# Redesigning a minibinder against an Hpt domain-containing protein

The target was an Hpt domain-containing protein from Loktanella sp. IMCC34160.

Target sequence: MPPPPVTRLSPVESLRIDNDLVEGLYADLGREAADLVVCRALEDLANRMNRIEAEHRACAFDLVQKEARRIMAVAQQIGLTEIANAASAVRHCAQAGQTIATVATLARLRRLNDRAMTEIWAGRDAAP

Starting binder sequence: MLSLEEVIDRIHDPFEEAFDEAPDDGDDIDFDEAMEFFMEFLREFVDEDDPDMEVLQRIVRRLFRFYLLQ

Co-folded model of the target and the binder:
């Protein structure tokens, strides 16, 4: 049996993570509290992803912009820089009225969100 | 007697609701008033001298910092 990897968050090449931010989170709160905060943030990201897609289907583009800013904040809290950047792109495309670009950026945000859930959740459960 | 995890679970929904109601740029949010509201909420479940109170305060401050700066 190969030894489990030490790091639970993905290496730089698979999902970009702000390591300084993550280190600060754990230093401020300690491992137990920081793990709980990360878990809640991941749940919040999953819920907000479903919400922003529903808002887009309802053509509520002002709500799409607001939700994208909330996703940016939650993702930055736990160092998920690629998700924060993808959410920023959704916000800017929706704000500019770029309908096709908004759909494309939203699809990218969904793929990155799903990948983060898989990689971080799997790392927490399948560490061996 | 509530664990740290149980207290964090209880602050999550009110914080999410306050965050969703906040203005996009955050100029209209009185951070000190919001912080006082969550401290009163914590006191309903956590004794003032509980060792977890300090880490819970740091959690609330950290949540506000990130959500208001975006």
């Amino acid at each position: 049996m190969p030894p489990p990897p030490v790091t639970r968050l993905s290496p730089v090449e698979s999902l970009r993570i702000d390591n300084d931010l993550v280190e600060g989170l754990y230093a401020d709160l300690g491992r137990e509290a920081a793990d709980l905060v990360v878990c809640r943030a991941l749940e919040d990201l999953a819920n907000r992803m479903n919400r922003i897609e529903a808002e887009h289907r309802a053509c509520a583009f002002d709500l799409v912009q607001k939700e994208a800013r909330r996703i940016m904040a939650v993702a930055q809290q736990i160092g998920l820089t690629e998700i924060a950047n993808a959410a920023s792109a959704v916000r800017h495309c929706a704000q500019a009225g770029q309908t096709i670009a908004t759909v494309a950026t939203l699809a990218r945000l969904r793929r990155l969100n799903d990948r983060a859930m898989t990689e971080i959740w799997a790392g927490r459960d399948a560490a061996p | 007697m509530l664990s740290l995890e149980e207290v964090i679970d209880r602050i999550h929904d009110p914080f999410e609701e306050a965050f969703d109601e906040a203005p996009d740029d955050g100029d209209d949010i009185d951070f000190d008033e919001a912080m006082e509201f969550f401290m009163e909420f914590l006191r309903e479940f956590v004794d003032e001298d509980d060792p977890d109170m300090e880490v819970l305060q740091r959690i609330v401050r950290r949540l506000f910092r990130f959500y208001l700066l975006q």

All structures and outcomes here were predicted by computer, and none has been tested by experiment.

1. The first variant was D20->E/F66->I. The binder's D20 formed salt bridges with the target's R48 and R51 and a backbone hydrogen bond to its K66, while F66 lay against target L21, Q76 and Q77. Of the two, the starting design and the variant, the better predicted binder was the starting design, which remained the working design. The variant could not be placed reliably on the target. Glutamate keeps aspartate's charge but reaches farther, which may have misaligned the salt bridges, though either replacement could have been responsible.

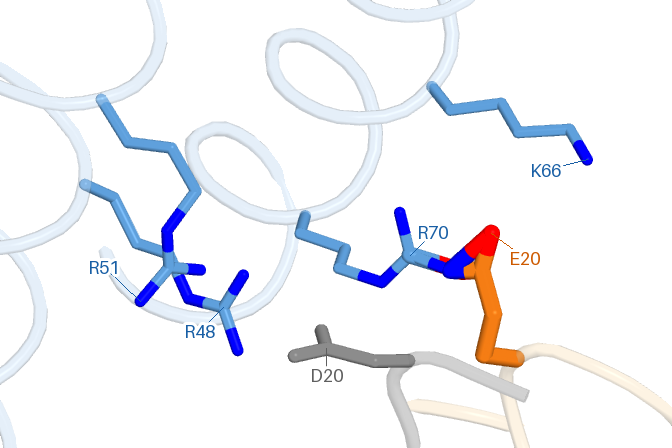
D20->E near target R48, R51, K66 and R70, with the old side chain in gray, the new one in orange and target residues in blue. Here and below, any dashes link polar atoms that lie close in one sampled model; some don't hold up in repeat predictions, and the text doesn't count them.

2. Next, D20->R/F66->W changed the same aspartate, paired with target R48 and R51, and the same ring, beside target L21, Q76 and Q77. The result was a much looser predicted binder than the working design, with no dependable bound arrangement. An arginine facing the target's arginines would probably be repelled, and tryptophan may have been too bulky for its site.

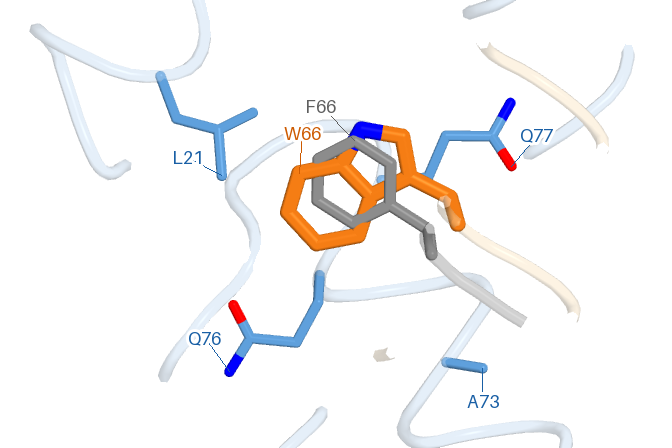
F66->W near target L21, A73, Q76 and Q77.

3. E5->M/D9->W replaced two acids on the binder's first helix. Both formed salt bridges with the target's R40, and E5 also rested on its L36. In the modelled complex, the variant bound far less favorably than the working design, and its position was uncertain. Neither new side chain carries a charge, so R40 was presumably left without these partners.

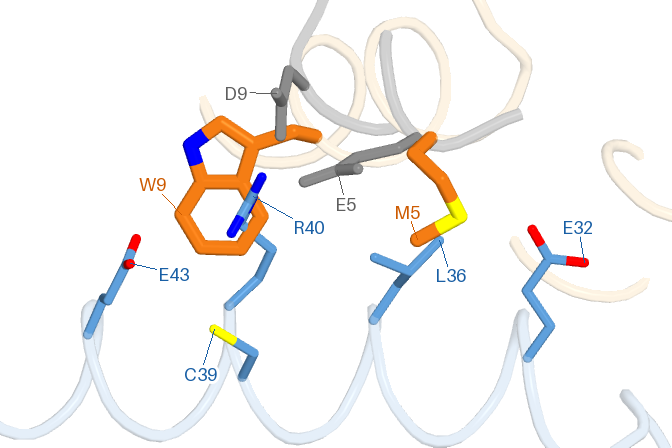
E5->M/D9->W laid onto the earlier design's pose, near target L36, R40 and E43.

4. I59->V/F66->M altered the third helix, where I59 touched target L29 and V37, and F66 touched target L21, Q76 and Q77. Taking on these replacements brought a large improvement in predicted binding, and the variant became the working design. V59 kept the isoleucine's partners, while M66 kept Q77 and exchanged the others for A41. Elsewhere, the binder's I8 reached target A33 and its D24 paired with target K66, although Y67 left target A73. Smaller hydrophobic side chains may have let the helix settle more snugly, but their separate contributions are unknown.

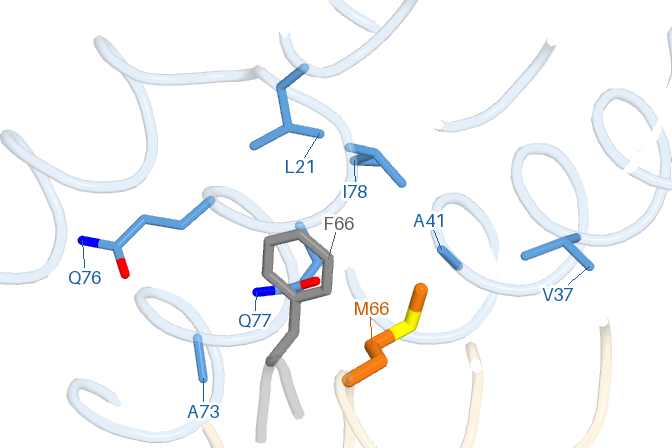
F66->M near target L21, A41, Q76, Q77 and I78.

5. In D24->E/R65->L, the original loop residue D24 had a salt bridge with target K66 and a backbone hydrogen bond to target R69. R65 only grazed target Q77. According to the prediction, the variant bound far worse than the working design. E24 held on to R69 but lost the salt bridge, and L65 stayed at the fringe. Such modest changes do not fully explain so large a loss.

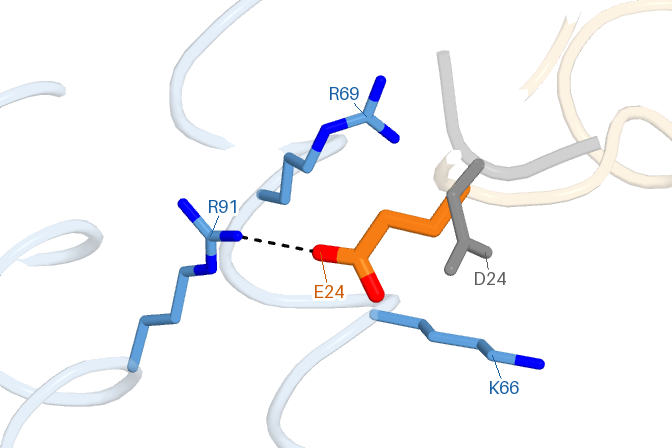
D24->E near target K66, R69 and R91.

6. D9->E/Y67->R lengthened the acid paired with target R40 and removed a tyrosine that lay on target D44 and V74 and hydrogen-bonded to D44. The binding prediction came back greatly weakened relative to the working design, without a trustworthy placement. Arginine might seem a natural partner for D44, but it lacks the ring that covered V74 and would bring positive charge close to the target's R48 and R70. The longer acid may also have contributed.

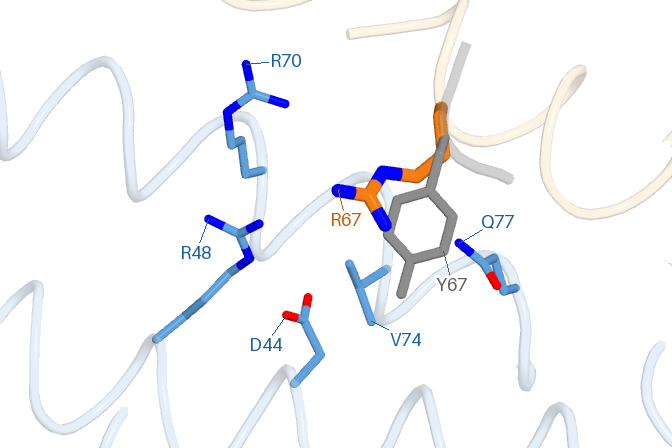
Y67->R near target D44, R48, R70 and V74.

7. F19->E/V55->F involved the binder's F19, which lay along target R48 and R70, and its V55, which touched target L29. Between this variant and the working design, the better predicted binder was the working design by a wide margin. The model found no convincing way to dock the variant. Arginines offer flat surfaces and hydrocarbon stems as well as charge, so a ring may have suited them better than another acid. F55 may also have crowded L29.

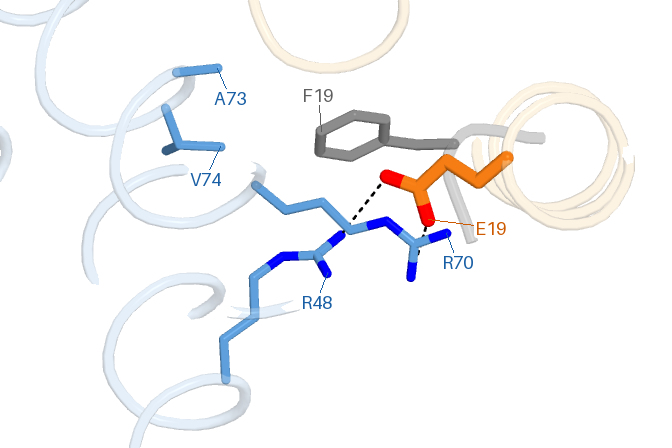
F19->E near target R48, R70, A73 and V74.

8. D9->E/D20->S was evaluated next. D9 paired with target R40, and D20 now bridged to target R48, R51 and R70, with the like-charged E67 nearby. The resulting binder was predicted to be looser than the working design. E9 preserved its salt bridge, whereas S20 offered only hydrogen bonds to R48 and R70, and the binder's D24 lost its pairing with target K66. Removing a negative charge from this cluster of arginines was the likelier cause.

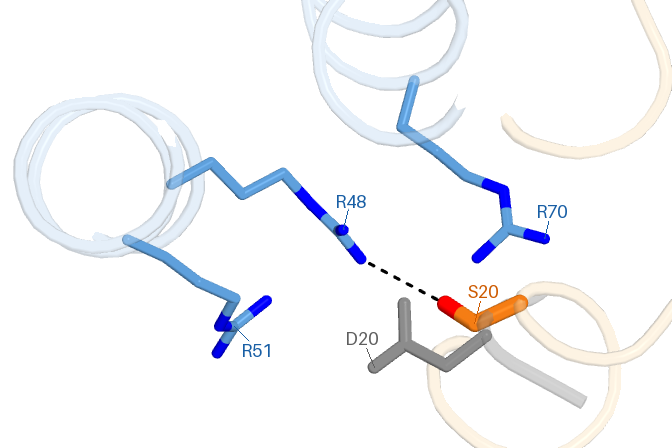
D20->S near target R48, R51 and R70.

9. L4->F/Q70->I changed both ends of the binder. L4 nestled against target E32, A33 and L36, and Q70 just brushed target A73. In simulations of the complex, the variant bound much less favorably than the working design. F4 found no new partners, and I70 made no lasting contact. The binder's I8 lost target A33 and its D24 lost the K66 salt bridge, so the larger ring may have nudged the first helix out of place.

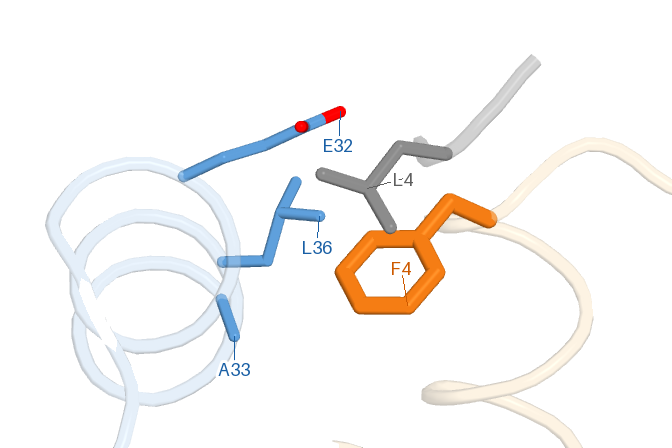
L4->F near target E32, A33 and L36.

10. E33->D/R58->K conserved both charges. The binder's E33 had no lasting contact with the target, while R58 lay against target D28 and formed a salt bridge with it. Adopting the pair led to a loss of predicted binding. K58 still touched D28 and hydrogen-bonded to its backbone, but the salt bridge was gone, as was that between binder D24 and target K66. Lysine may have matched the acid less well, though an effect of D33 on the binder's fold cannot be excluded.

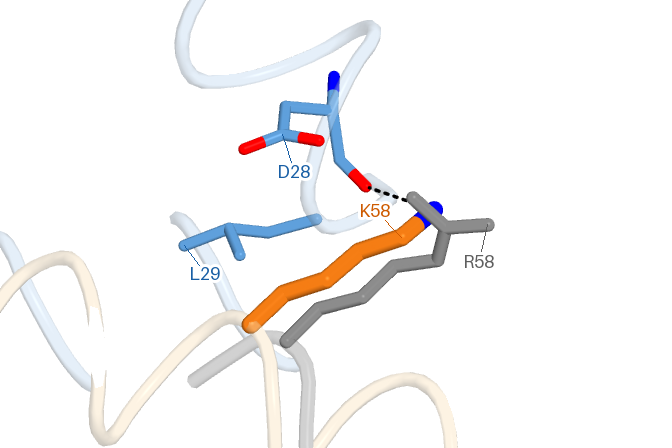
R58->K near target D28 and L29.

11. P14->K/M66->I combined a first-helix proline that did not engage the target with the methionine touching target A41 and Q77. The model had this variant binding better than the working design, and both replacements were carried forward. I66 sat against Q77 and I78. K14 made no steady contact, but nearby the binder's H12 reached target A41, and D9 and E16 gained interactions with target R40. The salt bridge from R58 to target D28 lapsed. Removing proline may have regularized the helix, and isoleucine may have fitted well beside I78. Its success here suggested that D20->E had hurt the first variant, although the background differed.

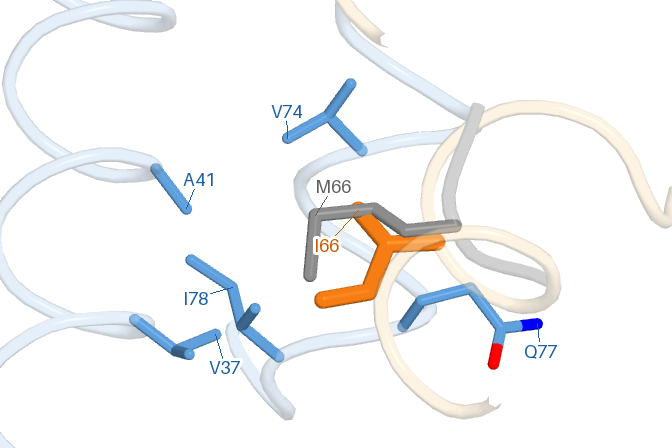
M66->I near target A41, V74, Q77 and I78.

12. R65->L/Q70->M replaced an arginine that skimmed target Q77 and the terminal glutamine, which now rested on target A73. The computed verdict was binding far weaker than the working design's. M70 added target M72, and L65 made no steady contact. The first helix rearranged its contacts, gaining some while F19 lost target R48 and V74. R65->L had now appeared in two poor variants, so the arginine may have mattered indirectly, perhaps by offsetting the binder's many acids.

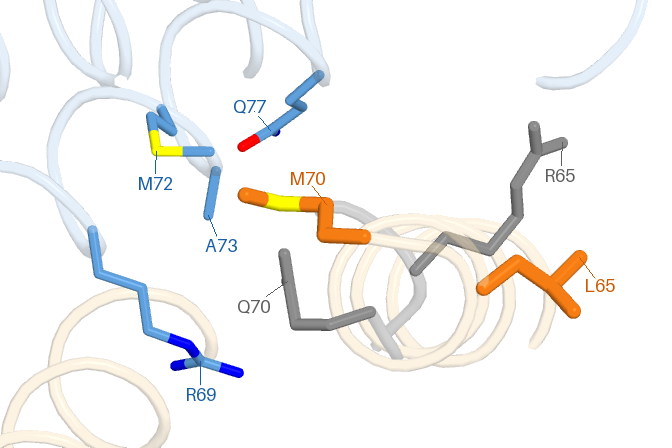
Q70->M and R65->L near target M72, A73 and Q77.

13. D9->N/Y67->F made two small chemical changes. D9 had a salt bridge and a backbone hydrogen bond with target R40, and Y67 hydrogen-bonded to target D44 while covering D44 and V74. Of the two designs, the working design was much the better predicted binder. N9 kept only the backbone bond, F67 no longer held the target, and F19 slipped off target R48 and V74. The acid's charge and the tyrosine's hydroxyl were both plausible anchors, but they were removed together.

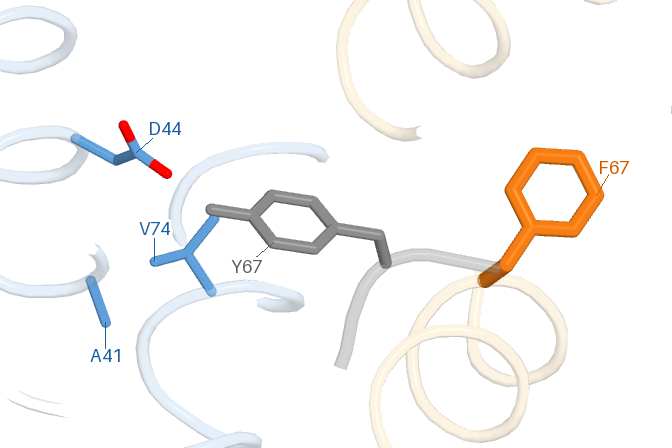
Y67->F near target A41, D44 and V74.

14. Under evaluation next was V59->Q/I66->R. V59 touched target L29 and V37, and I66 touched target Q77 and I78. The variant was expected to be a far looser binder than the working design, and no reliable complex emerged. Both replacements put polar groups against largely hydrophobic surfaces, where shedding water would probably cost more than it returned.

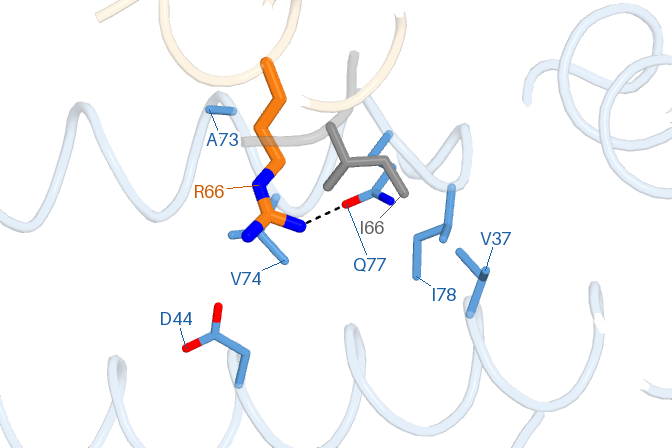
I66->R near target V37, V74, Q77 and I78.

15. D9->Q/F19->I removed the acid paired with target R40 and the ring spanning target R48, R70 and V74. When modelled with the target, the variant bound far less favorably than the working design. Q9 merely leaned on R40, and I19 reached only R70. Despite a few gains elsewhere, the binder's Y67 also lost target D44. Hydrophobicity alone was apparently no substitute for the ring's breadth, although the missing salt bridge could share the blame.

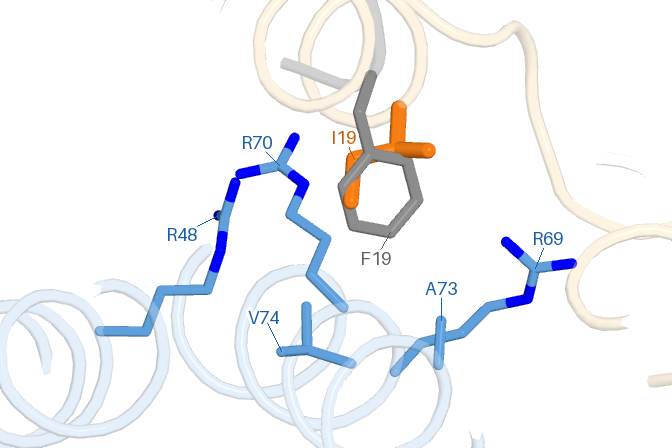
F19->I near target R48, R70 and V74.

16. In H12->L/R62->A, the outgoing H12 lay on target R40 and A41, while R62 stretched over target L25 and L29 and paired with D28. Making these replacements caused a large loss of predicted binding. L12 retained only R40 and A62 only L29, and the binder's L4 came away from target E32 and L36. Arginine had probably served twice, with its stem covering the leucines and its tip meeting the acid, and alanine could do little of this.

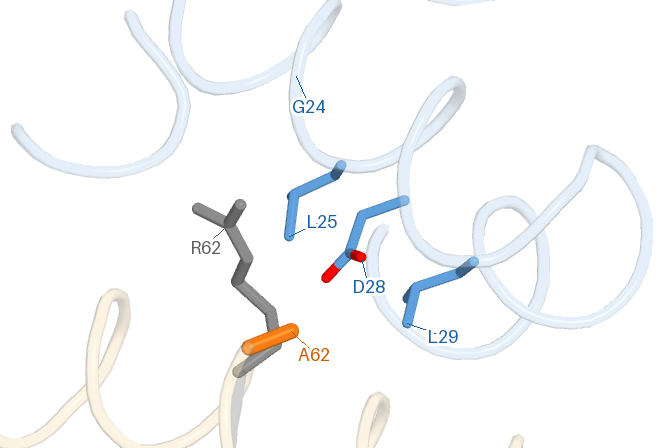
R62->A near target L25, D28 and L29.

17. E16->S/D50->N neutralized two acids. E16 paired with target R40 but also pressed against the like-charged D44, and the loop residue D50 had no regular contact with the target. By the prediction, the variant bound better than the working design and so took its place. S16 hydrogen-bonded to target D44 and R48, while N50 remained uninvolved. Around target R40, the binder's E5 gained a salt bridge and H12 a hydrogen bond to the backbone, as D13 lost a salt bridge and D9 its backbone bond. Trading repulsion for hydrogen bonds was the likeliest benefit, though S16 was not tested alone.

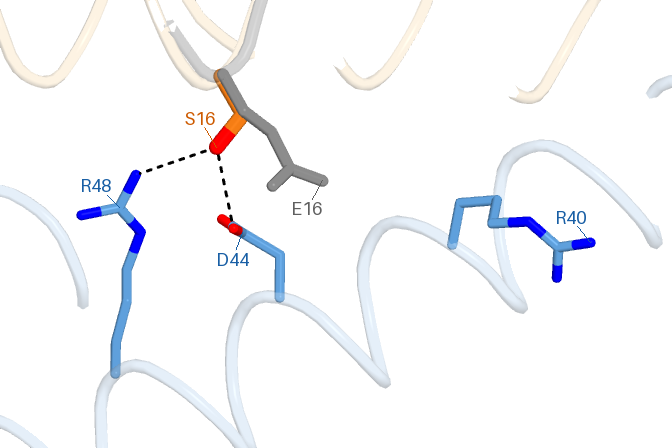
E16->S near target R40, D44 and R48.

18. R62->Y/L63->Y replaced the arginine that covered target L25 and L29 and paired with D28, along with a leucine at the edge of target V37. Predicted binding was sharply weakened relative to the working design. Y62 touched L25, V37 and Q77 but gave up D28 and L29, and Y63 leaned on V37. Across the interface, the binder's E5 and H12 lost polar links to target R40, and S16 its bond to D44. Neighboring bulky rings may have displaced the binder, compounding the lost charge pair.

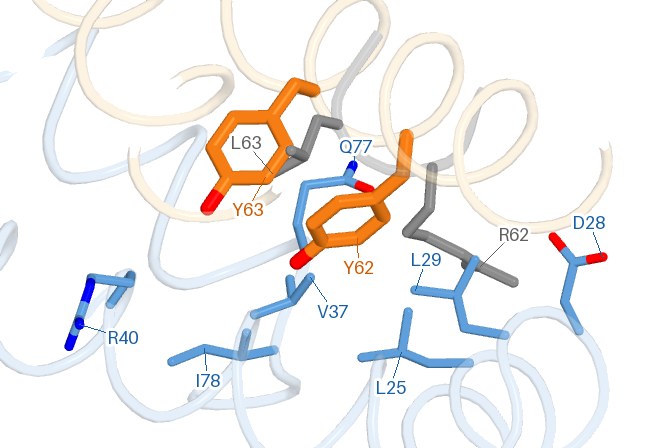
R62->Y/L63->Y near target L25, D28, L29, V37 and Q77.

19. E5->L/R65->F exchanged charged residues for hydrophobic ones. E5 rested on target L36 and paired with R40, and R65 had only a glancing contact with target Q77. Of the variant and the working design, the latter was by far the better predicted binder. L5 kept L36 without the salt bridge, and F65 found no steady partner. The binder's D13 paired with R40, but D9 and H12 each lost an interaction with it. The weakened network around R40 and the removal of R65 were both plausible causes.

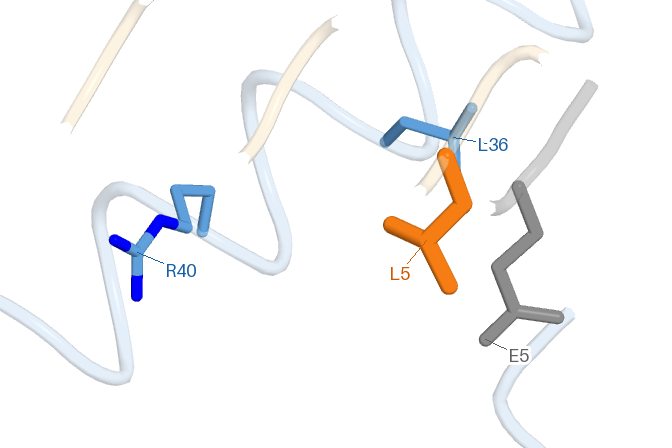
E5->L near target L36 and R40.

The best design overall was variant 17, predicted to bind far better than the start and with a confidently modelled interface. It carried P14->K/E16->S/D50->N/I59->V/F66->I.

Final binder sequence: MLSLEEVIDRIHDKFSEAFDEAPDDGDDIDFDEAMEFFMEFLREFVDEDNPDMEVLQRVVRRLFRIYLLQ

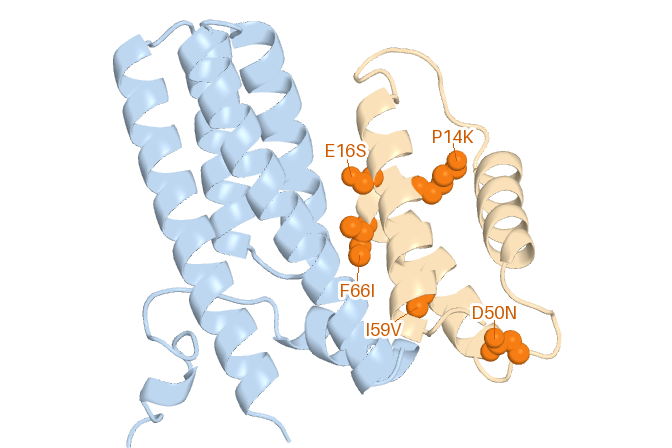
The final complex, with the target in pale blue, the binder in pale orange and the side chains that differ from the start as orange spheres.

The predictions favored a binder that met the target's basic residues with acids: E5 and D9 at R40, D20 among R48, R51 and R70, and D24 near K66 and R69. Beside the target's acidic D44, they favored hydrogen-bonding side chains, namely S16 and Y67, with H12 alongside. The target's D28 was best matched by the binder's R58 and R62.

Hydrophobic contacts were favored at moderate size: binder L4 and I8 around target L36, V55 and V59 at target L29, and I66 against target V74 and I78. Position 19 did best with a phenylalanine over target R70 and V74. Away from the interface, the favored design had no proline at position 14 and kept R65.

The predictions argued against removing or lengthening the key acids, adding bulky rings at positions 4, 55, 62, 63 or 66, placing polar groups at 59 and 66, and leaving an acid against target D44. Because every variant changed two residues, these preferences are inferences rather than isolated effects.